# Binder substitutions at the surface of a *Stenotrophomonas* DUF2384 protein

The target is a DUF2384 domain-containing protein from *Stenotrophomonas*.

Target sequence: MMTIPTDELSREELSGSALRAFFNLAARWQLSGPQQRALLGSPPDAFYEAWARGAYEHIDAEVLVRISYLLGIYKALHILLPDPIQADGWIRRPNMAPMFAGNTVLDFICRGGLRELRDVRSYLDGQHVST

Starting minibinder sequence: MSSDESAEELYRAARGPVGRLVDLFDALVGGDEEVQERAARRLVRLFSPEEFEEVFRERYDELPEERVERIAELFERVKRSR

Modelled complex:
């Protein structure tokens, strides 16, 4: 009962919820301004600045999808890693899996593509017992 | 906001409409007809056909064009019928 059905939320309400969640996540993952902009798809600075202060009219569909991926990654991490310190720090730890090759996952997703976000989510899904 | 409240809010968002948005797109690709139509009914309230096609093609750039066209037609059909 805590979820709001998608057919009852307006685009504006969904956008507001997404931005609040993104900036909370950015704080927990200790993202720099450039990292935050990269994850949002490198929007014009004026749009990013308005979003950060809660002054927005519309955000692009791609931005919503990017935030949806990031929340999915956050959720997957907290399922896999019960210790919140380990889960919140994972994205900054060097990762020796072949797709990361010793780089941090944060560096990987800050390349700025939707493909990288999708690949990380798939990687984490593969770590679940359900496989 | 405290660390505990921030974490709880994030977990709630990840389980809510924002977090599930990507799952709706995935349902269009992997679901049977009923699942696809249910996902489309939710998505048509959020996106114009142009926005949907742009995001969908970018996310699923590996799909055959014919399949992408059928999914786009489903989206438009459902949008017309609501």
């Amino acid at each position: 009962m805590m979820t709001i059905p998608t057919d009852e939320l307006s685009r504006e309400e969904l956008s507001g919820s997404a931005l609040r969640a993104f900036f909370n996540l950015a704080a927990r993952w200790q993202l720099s301004g450039p990292q935050q902009r990269a994850l949002l798809g490198s929007p014009p600075d004026a749009f990013y600045e308005a979003w950060a202060r809660g002054a927005y009219e519309h955000i692009d569909a791609e931005v919503l999808v990017r935030i949806s991926y990031l929340l999915g990654i956050y959720k997957a991490l907290h399922i896999l890693l019960p210790d919140p310190i380990q889960a919140d720090g994972w994205i900054r730890r060097p990762n020796m899996a072949p797709m990361f090759a010793g780089n941090t996952v944060l560096d990987f997703i800050c390349r700025g593509g939707l493909r990288e976000l999708r690949d990380v989510r798939s990687y984490l899904d593969g770590q679940h017992v359900s496989t | 906001m405290s660390s505990d409240e921030s974490a709880e809010e994030l977990y709630r968002a990840a389980r809510g409409p924002v977090g599930r948005l990507v799952d709706l797109f995935d349902a269009l690709v992997g679901g049977d007809e009923e699942v696809q139509e249910r996902a489309a009914r939710r998505l048509v309230r959020l996106f114009s056909p142009e926005e949907f096609e742009e995001v969908f093609r970018e996310r699923y750039d590996e799909l055959p064009e014919e399949r992408v066209e059928r999914i786009a037609e489903l989206f438009e059909r459902v949008k017309r019928s609501r």

The complexes described here are computer models, and every binding outcome is a prediction drawn from them, not a measurement.

## The binder's second helix and its surroundings

The mutant S6N+V18T+E51R is predicted to be very harmful relative to the starting design. Val18, early in the binder's second helix, lies against target Leu14, Ser17, Ala18 and Leu71, whereas the more polar threonine loses Leu14 and Ser17. In the fourth helix, replacing Glu51 with arginine trades a salt bridge to target Arg11 for one to Asp60, and binder Phe47 loses its packing against target Arg11 and Leu64. Position 6 is peripheral with either side chain. The changes at 18 and 51 are both plausible causes, but their effects cannot be separated.

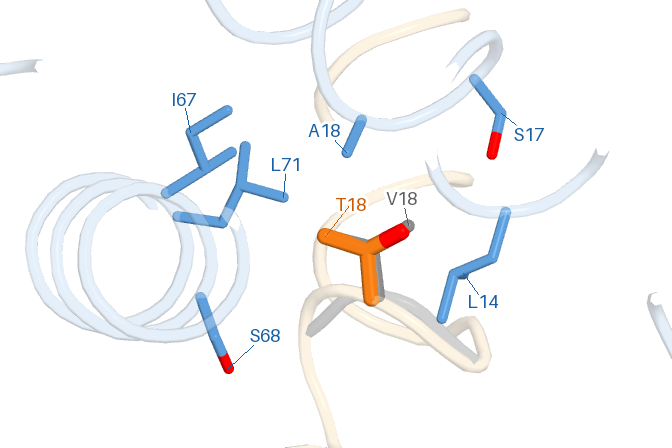
V18T beside target Leu14, Ser17, Ala18 and Leu71, with the old side chain in gray, the new one in orange and target residues in blue. Each close-up shows one of several predicted models, with close polar atoms joined by dashes; the text follows the consensus of the predictions, so the two can differ.

Y11R+V18P+E58A is predicted to be helpful, and this mutant becomes the working design. Proline, a compact nonpolar residue suited to the first turn of a helix, keeps the contacts with target Leu14, Ser17 and Ala18 and the backbone hydrogen bond to Ser68. Alanine at 58, in the fourth helix, gives up some packing on target Leu114 but removes a negative charge close to target Glu62. Position 11 only grazes target Tyr74 before and after. Relief of charge repulsion may contribute, although no single substitution can be credited.

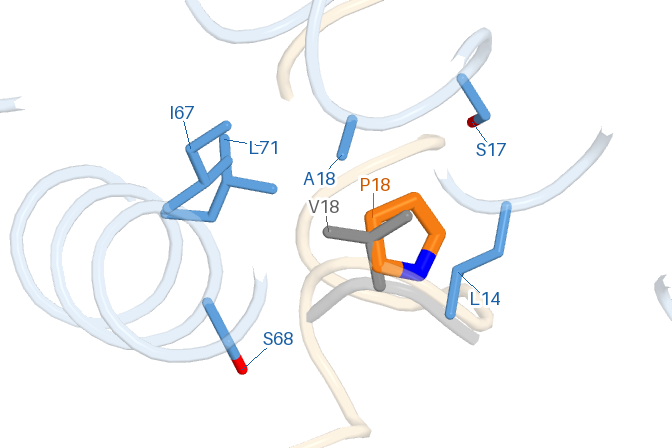
V18P with target Leu14, Ser17, Ala18, Ser68 and Leu71.

A14M+P18I+V55Y is predicted to be strongly harmful and is discarded. Methionine in the first helix meets the same target residues as alanine, Leu71 and Lys75. Isoleucine at 18 reaches target Leu71 but loses Leu14 and the backbone bond to Ser68, while tyrosine at 55, in the fourth helix, keeps target Val65 and loses Ala61. The binder also shifts on the target, suggesting that these larger side chains do not fit together in the original arrangement.

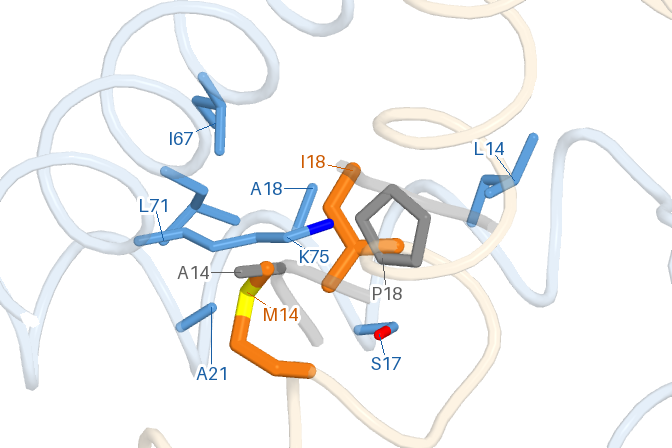
P18I and A14M among target Leu14, Ser17, Ala18, Leu71 and Lys75.

The single substitution G19N is predicted to be harmful, so glycine stays. Gly19, in the second helix, hydrogen-bonds through its backbone to target Ser68. Asparagine retains that bond, packs against target Leu71 and adds hydrogen bonds to Arg121 and the Gly72 backbone. In the first helix, however, binder Ser3, Glu9 and Ala14 lose their respective contacts with target Arg28, Asn24 and Leu71. Making room for a side chain here may cost more than the new bonds return.

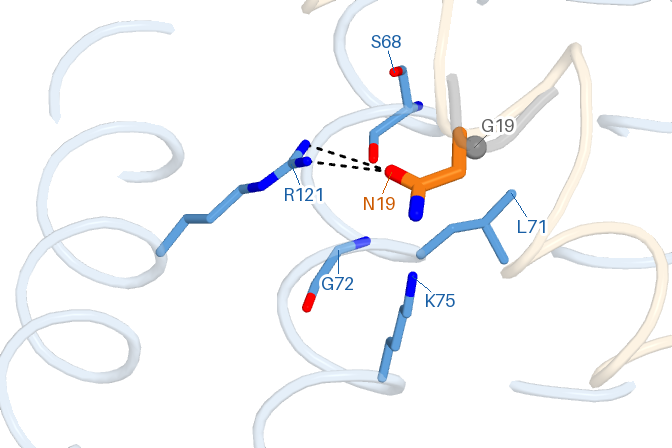
G19N near target Ser68, Leu71, Gly72 and Arg121.

For L21F, the prediction is very harmful. Leu21, also in the second helix, rests on target Leu64 and Val65. Phenylalanine keeps both, extends to target Leu14 and gains a backbone bond to Ser68, but binder Leu46 loses its own contact with Leu14. The rigid ring probably crowds a hydrophobic site that leucine already fills adequately, and the working design keeps leucine.

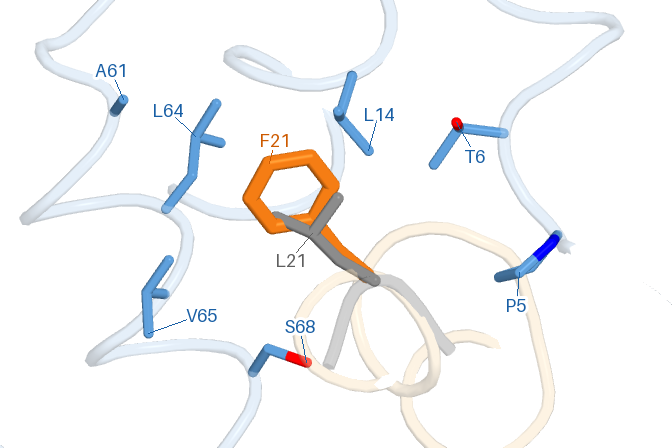
L21F against target Leu14, Leu64, Val65 and Ser68.

P18K is likewise predicted to do substantial harm and is not retained. Lysine hydrogen-bonds to target Ser17 and stretches toward Ala21 and Leu71, but abandons Leu14. It also brings a positive charge into a largely nonpolar patch without forming a salt bridge, which is likely to be costly. The threonine and isoleucine mutants lose the same Leu14 contact, though only here is position 18 changed alone.

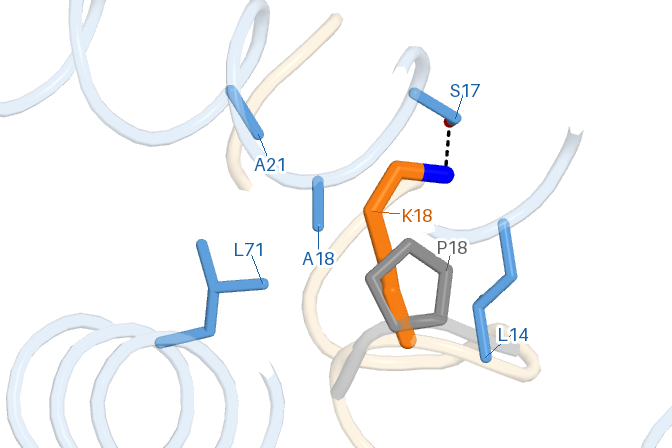
P18K with target Leu14, Ser17, Ala18, Ala21 and Leu71.

R20Y is predicted to be highly harmful, leaving the working design unchanged. Arg20 of the second helix makes only glancing contact with target Ser68, and tyrosine merely brushes Ser68 and Thr6. These contacts do not explain the result.

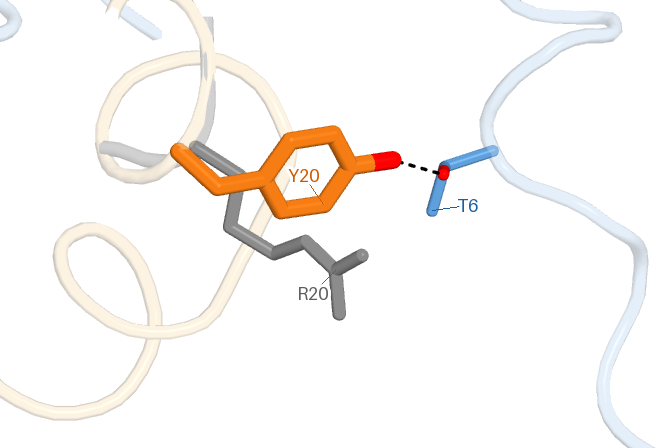
R20Y beside target Thr6.

The combination L10F+P18A+D23L is predicted to be very harmful and is set aside. Leu10, in the first helix, nestles among target Ala21, Asn24, Leu25, Arg28 and Tyr74; phenylalanine loses Ala21 and Arg28 while reaching Leu71. Alanine at 18 packs only on target Ala18 and loses the backbone bond to Ser68, as does neighbouring binder Gly19. Leucine at 23 gives up aspartate's marginal contact with target Arg121. Poorer packing at 10 or 18 could be responsible, but the mutant does not distinguish them.

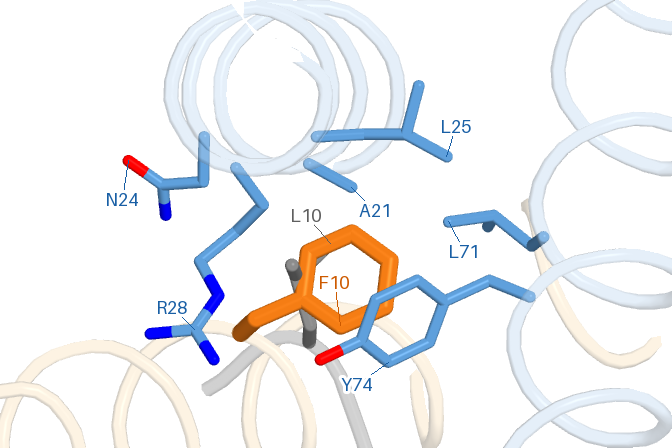
L10F among target Ala21, Asn24, Leu25, Arg28, Leu71 and Tyr74.

## The interface rim and the binder's fourth helix

S3H, near the binder's amino terminus, is predicted to be harmless, with no benefit that would displace serine. Histidine preserves the backbone hydrogen bond to target Arg28 but not serine's side-chain bond. The bond from binder Glu9 to target Asn24 also disappears, so its loss in several earlier mutants is unlikely to account for their outcomes by itself.

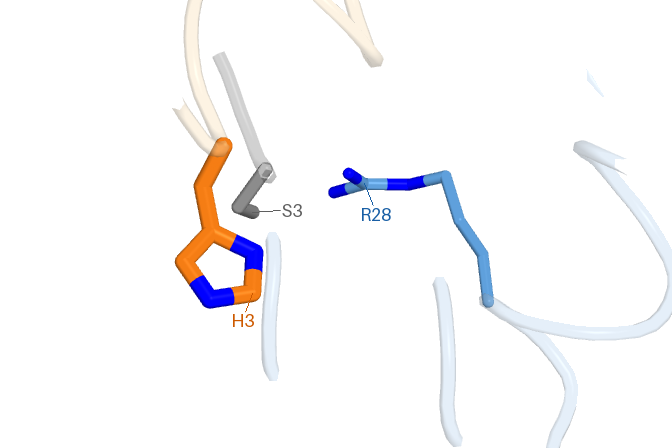
S3H next to target Arg28.

The prediction for A58L is neutral, and alanine remains. Alanine only skims target Leu114, and leucine does little more, lightly touching Leu114 and Glu62. The extra hydrophobic bulk apparently finds no pocket to fill.

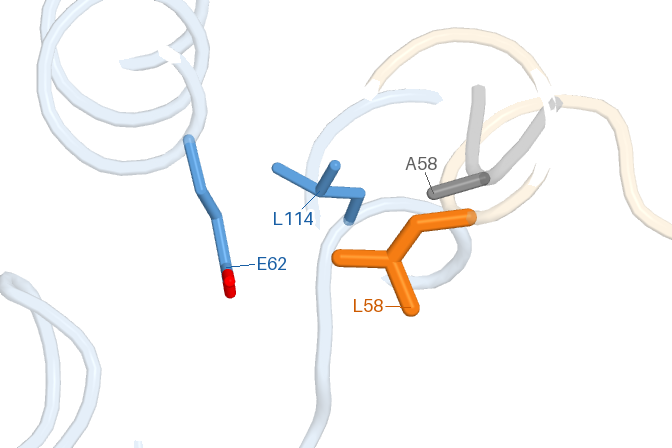
A58L near target Glu62 and Leu114.

M1L+R45Q+E62N is also predicted to be harmless, and is not carried forward. Position 1 has no lasting target contact with either residue. In the third helix, glutamine at 45 replaces a salt bridge to target Glu8 with a hydrogen bond, while asparagine at loop position 62 forfeits a salt bridge to target Arg118. Binder Arg42 gains a bond to the backbone of target Leu9. The salt bridges may be worth little, as is common for those exposed to water, or the changes may offset one another.

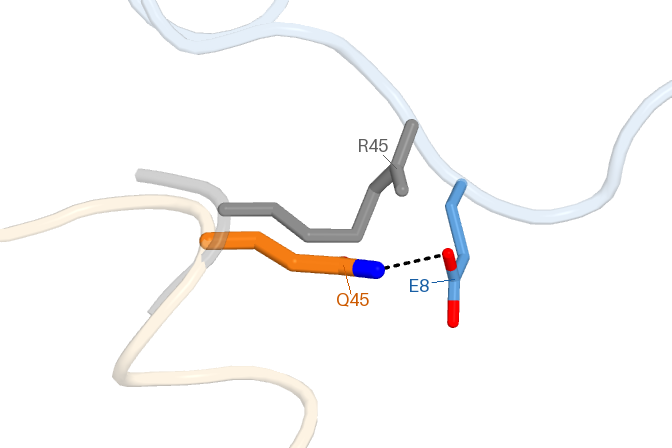
R45Q beside target Glu8.

R59Q is predicted to be helpful and joins the working design. Arg59, in the fourth helix, packs against and hydrogen-bonds to target Tyr69, but holds its positive charge close to target Arg118. Glutamine preserves the Tyr69 contacts and the backbone bond to Arg118, and adds packing on target Val65 and Leu114. Binder Leu21 also engages target Ser68, although the first helix loses contacts with target Arg28 and Lys75. The gain probably comes from removing repulsion while keeping a hydrogen-bonding side chain that fits the site.

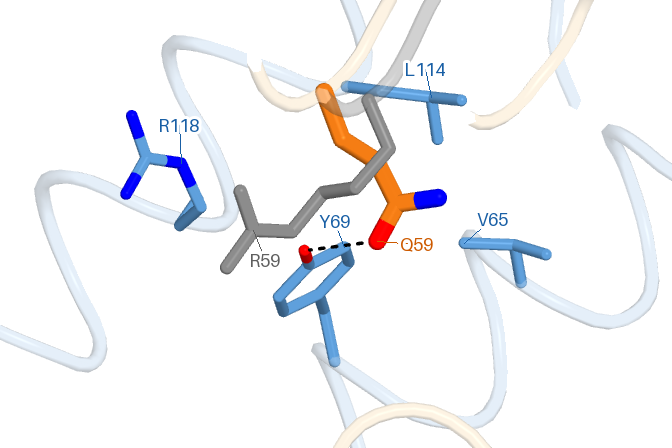
R59Q among target Val65, Tyr69, Leu114 and Arg118.

Against this new working design, A58R is predicted to be harmless but no better, so it is not adopted. Arginine packs on target Leu114, as alanine now does, and adds a salt bridge to target Glu62 and a backbone bond to Arg115. The cost of immobilizing a long, well-solvated side chain may cancel these gains.

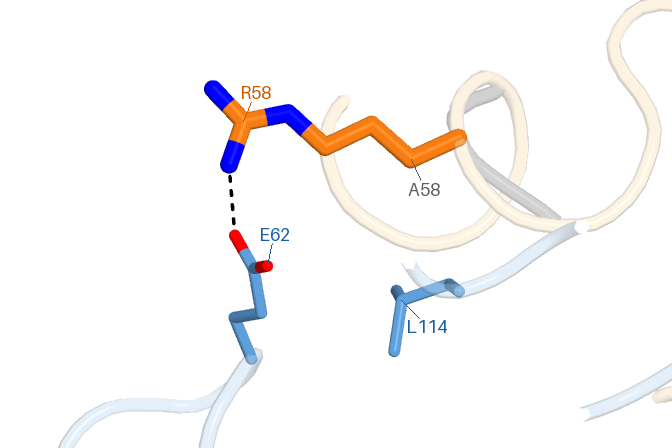
A58R with target Glu62 and Leu114.

## The binder's first helix and the start of its second

S6D is predicted to make no appreciable difference, and serine is kept. Aspartate turns a slight contact with target Asn24 into a backbone hydrogen bond but forms no salt bridge with nearby Arg28. This is consistent with a peripheral position whose side chain contributes little.

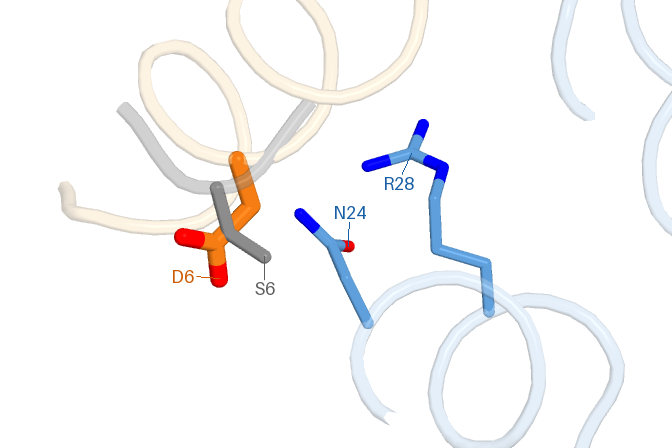
S6D near target Asn24 and Arg28.

With A14L the predicted effect is again harmless, and alanine stays. Leucine keeps alanine's contact with target Leu71 and reaches Tyr74, but binder Pro18 loses target Leu71 and binder Phe47 loses target Leu64. The larger residue seems to redistribute packing without improving it.

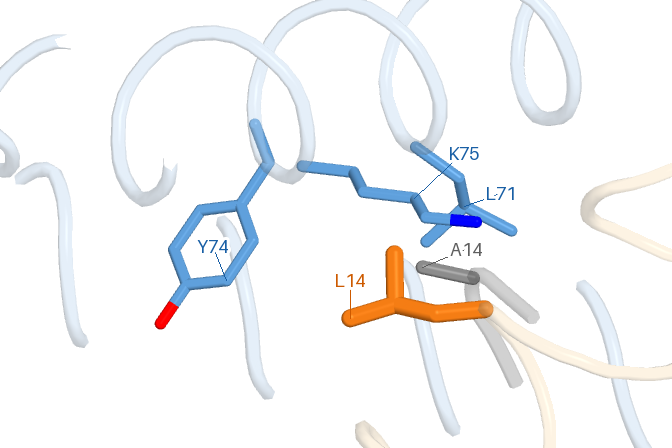
A14L against target Leu71, Tyr74 and Lys75.

The reversion P18V is predicted to be harmless, leaving proline in place. Valine covers the same target residues that proline now does, Leu14, Ser17, Ala18 and Leu71, and keeps the backbone bond to Ser68. Their equivalence suggests that the benefit of Y11R+V18P+E58A came from position 11 or 58, although the comparison is made with Gln59 present.

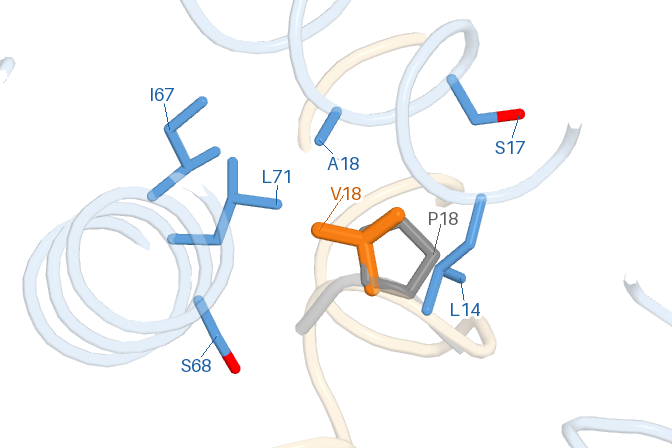
P18V with target Leu14, Ser17, Ala18, Ser68 and Leu71.

## What the target asks of a binder

The best design carries Y11R+V18P+E58A+R59Q. It is predicted to bind much better than the starting design, and its interface is modelled with confidence.

Final sequence: MSSDESAEELRRAARGPPGRLVDLFDALVGGDEEVQERAARRLVRLFSPEEFEEVFRAQYDELPEERVERIAELFERVKRSR

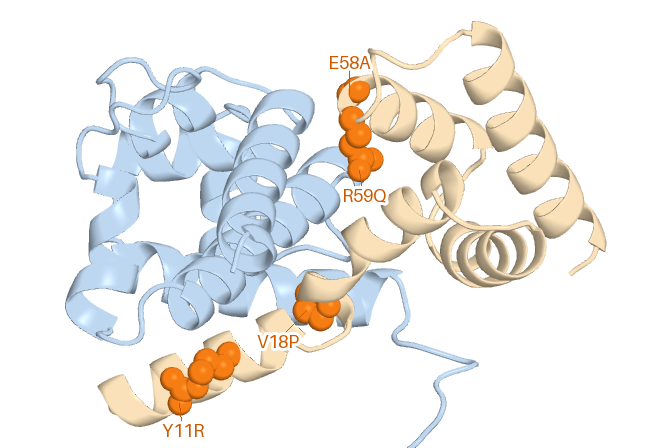
The final complex, with the target in pale blue, the binder in pale orange and the side chains that differ from the start as orange spheres.

The predictions favor a closely fitted nonpolar centre on the binder's second helix. Position 18 suits proline or valine, both of which reach target Leu14; lysine is disfavored, as are the combinations containing threonine, isoleucine or alanine. Glycine is preferred to asparagine at 19, and leucine to phenylalanine at 21, in a stretch whose backbone bonds to target Ser68. Arginine is preferred to tyrosine at 20, for reasons that remain unclear.

Around this centre, binder Leu10 packs on target Leu25 and Tyr74, binder Val55 lies on target Ala61 and Val65, and binder Glu51 pairs with target Arg11. These are reasonable to keep, although each is changed only in combination. Beside target Tyr69 and Arg118, the models favor neutral, polar glutamine over arginine at binder position 59. Binder positions 3, 6, 14 and 58 accept their single substitutions without gain, though glutamate at 58 may be best avoided near target Glu62. Overall, the predictions argue against extra bulk in the centre and like charges across the interface, and additional contacts alone do not make a design better.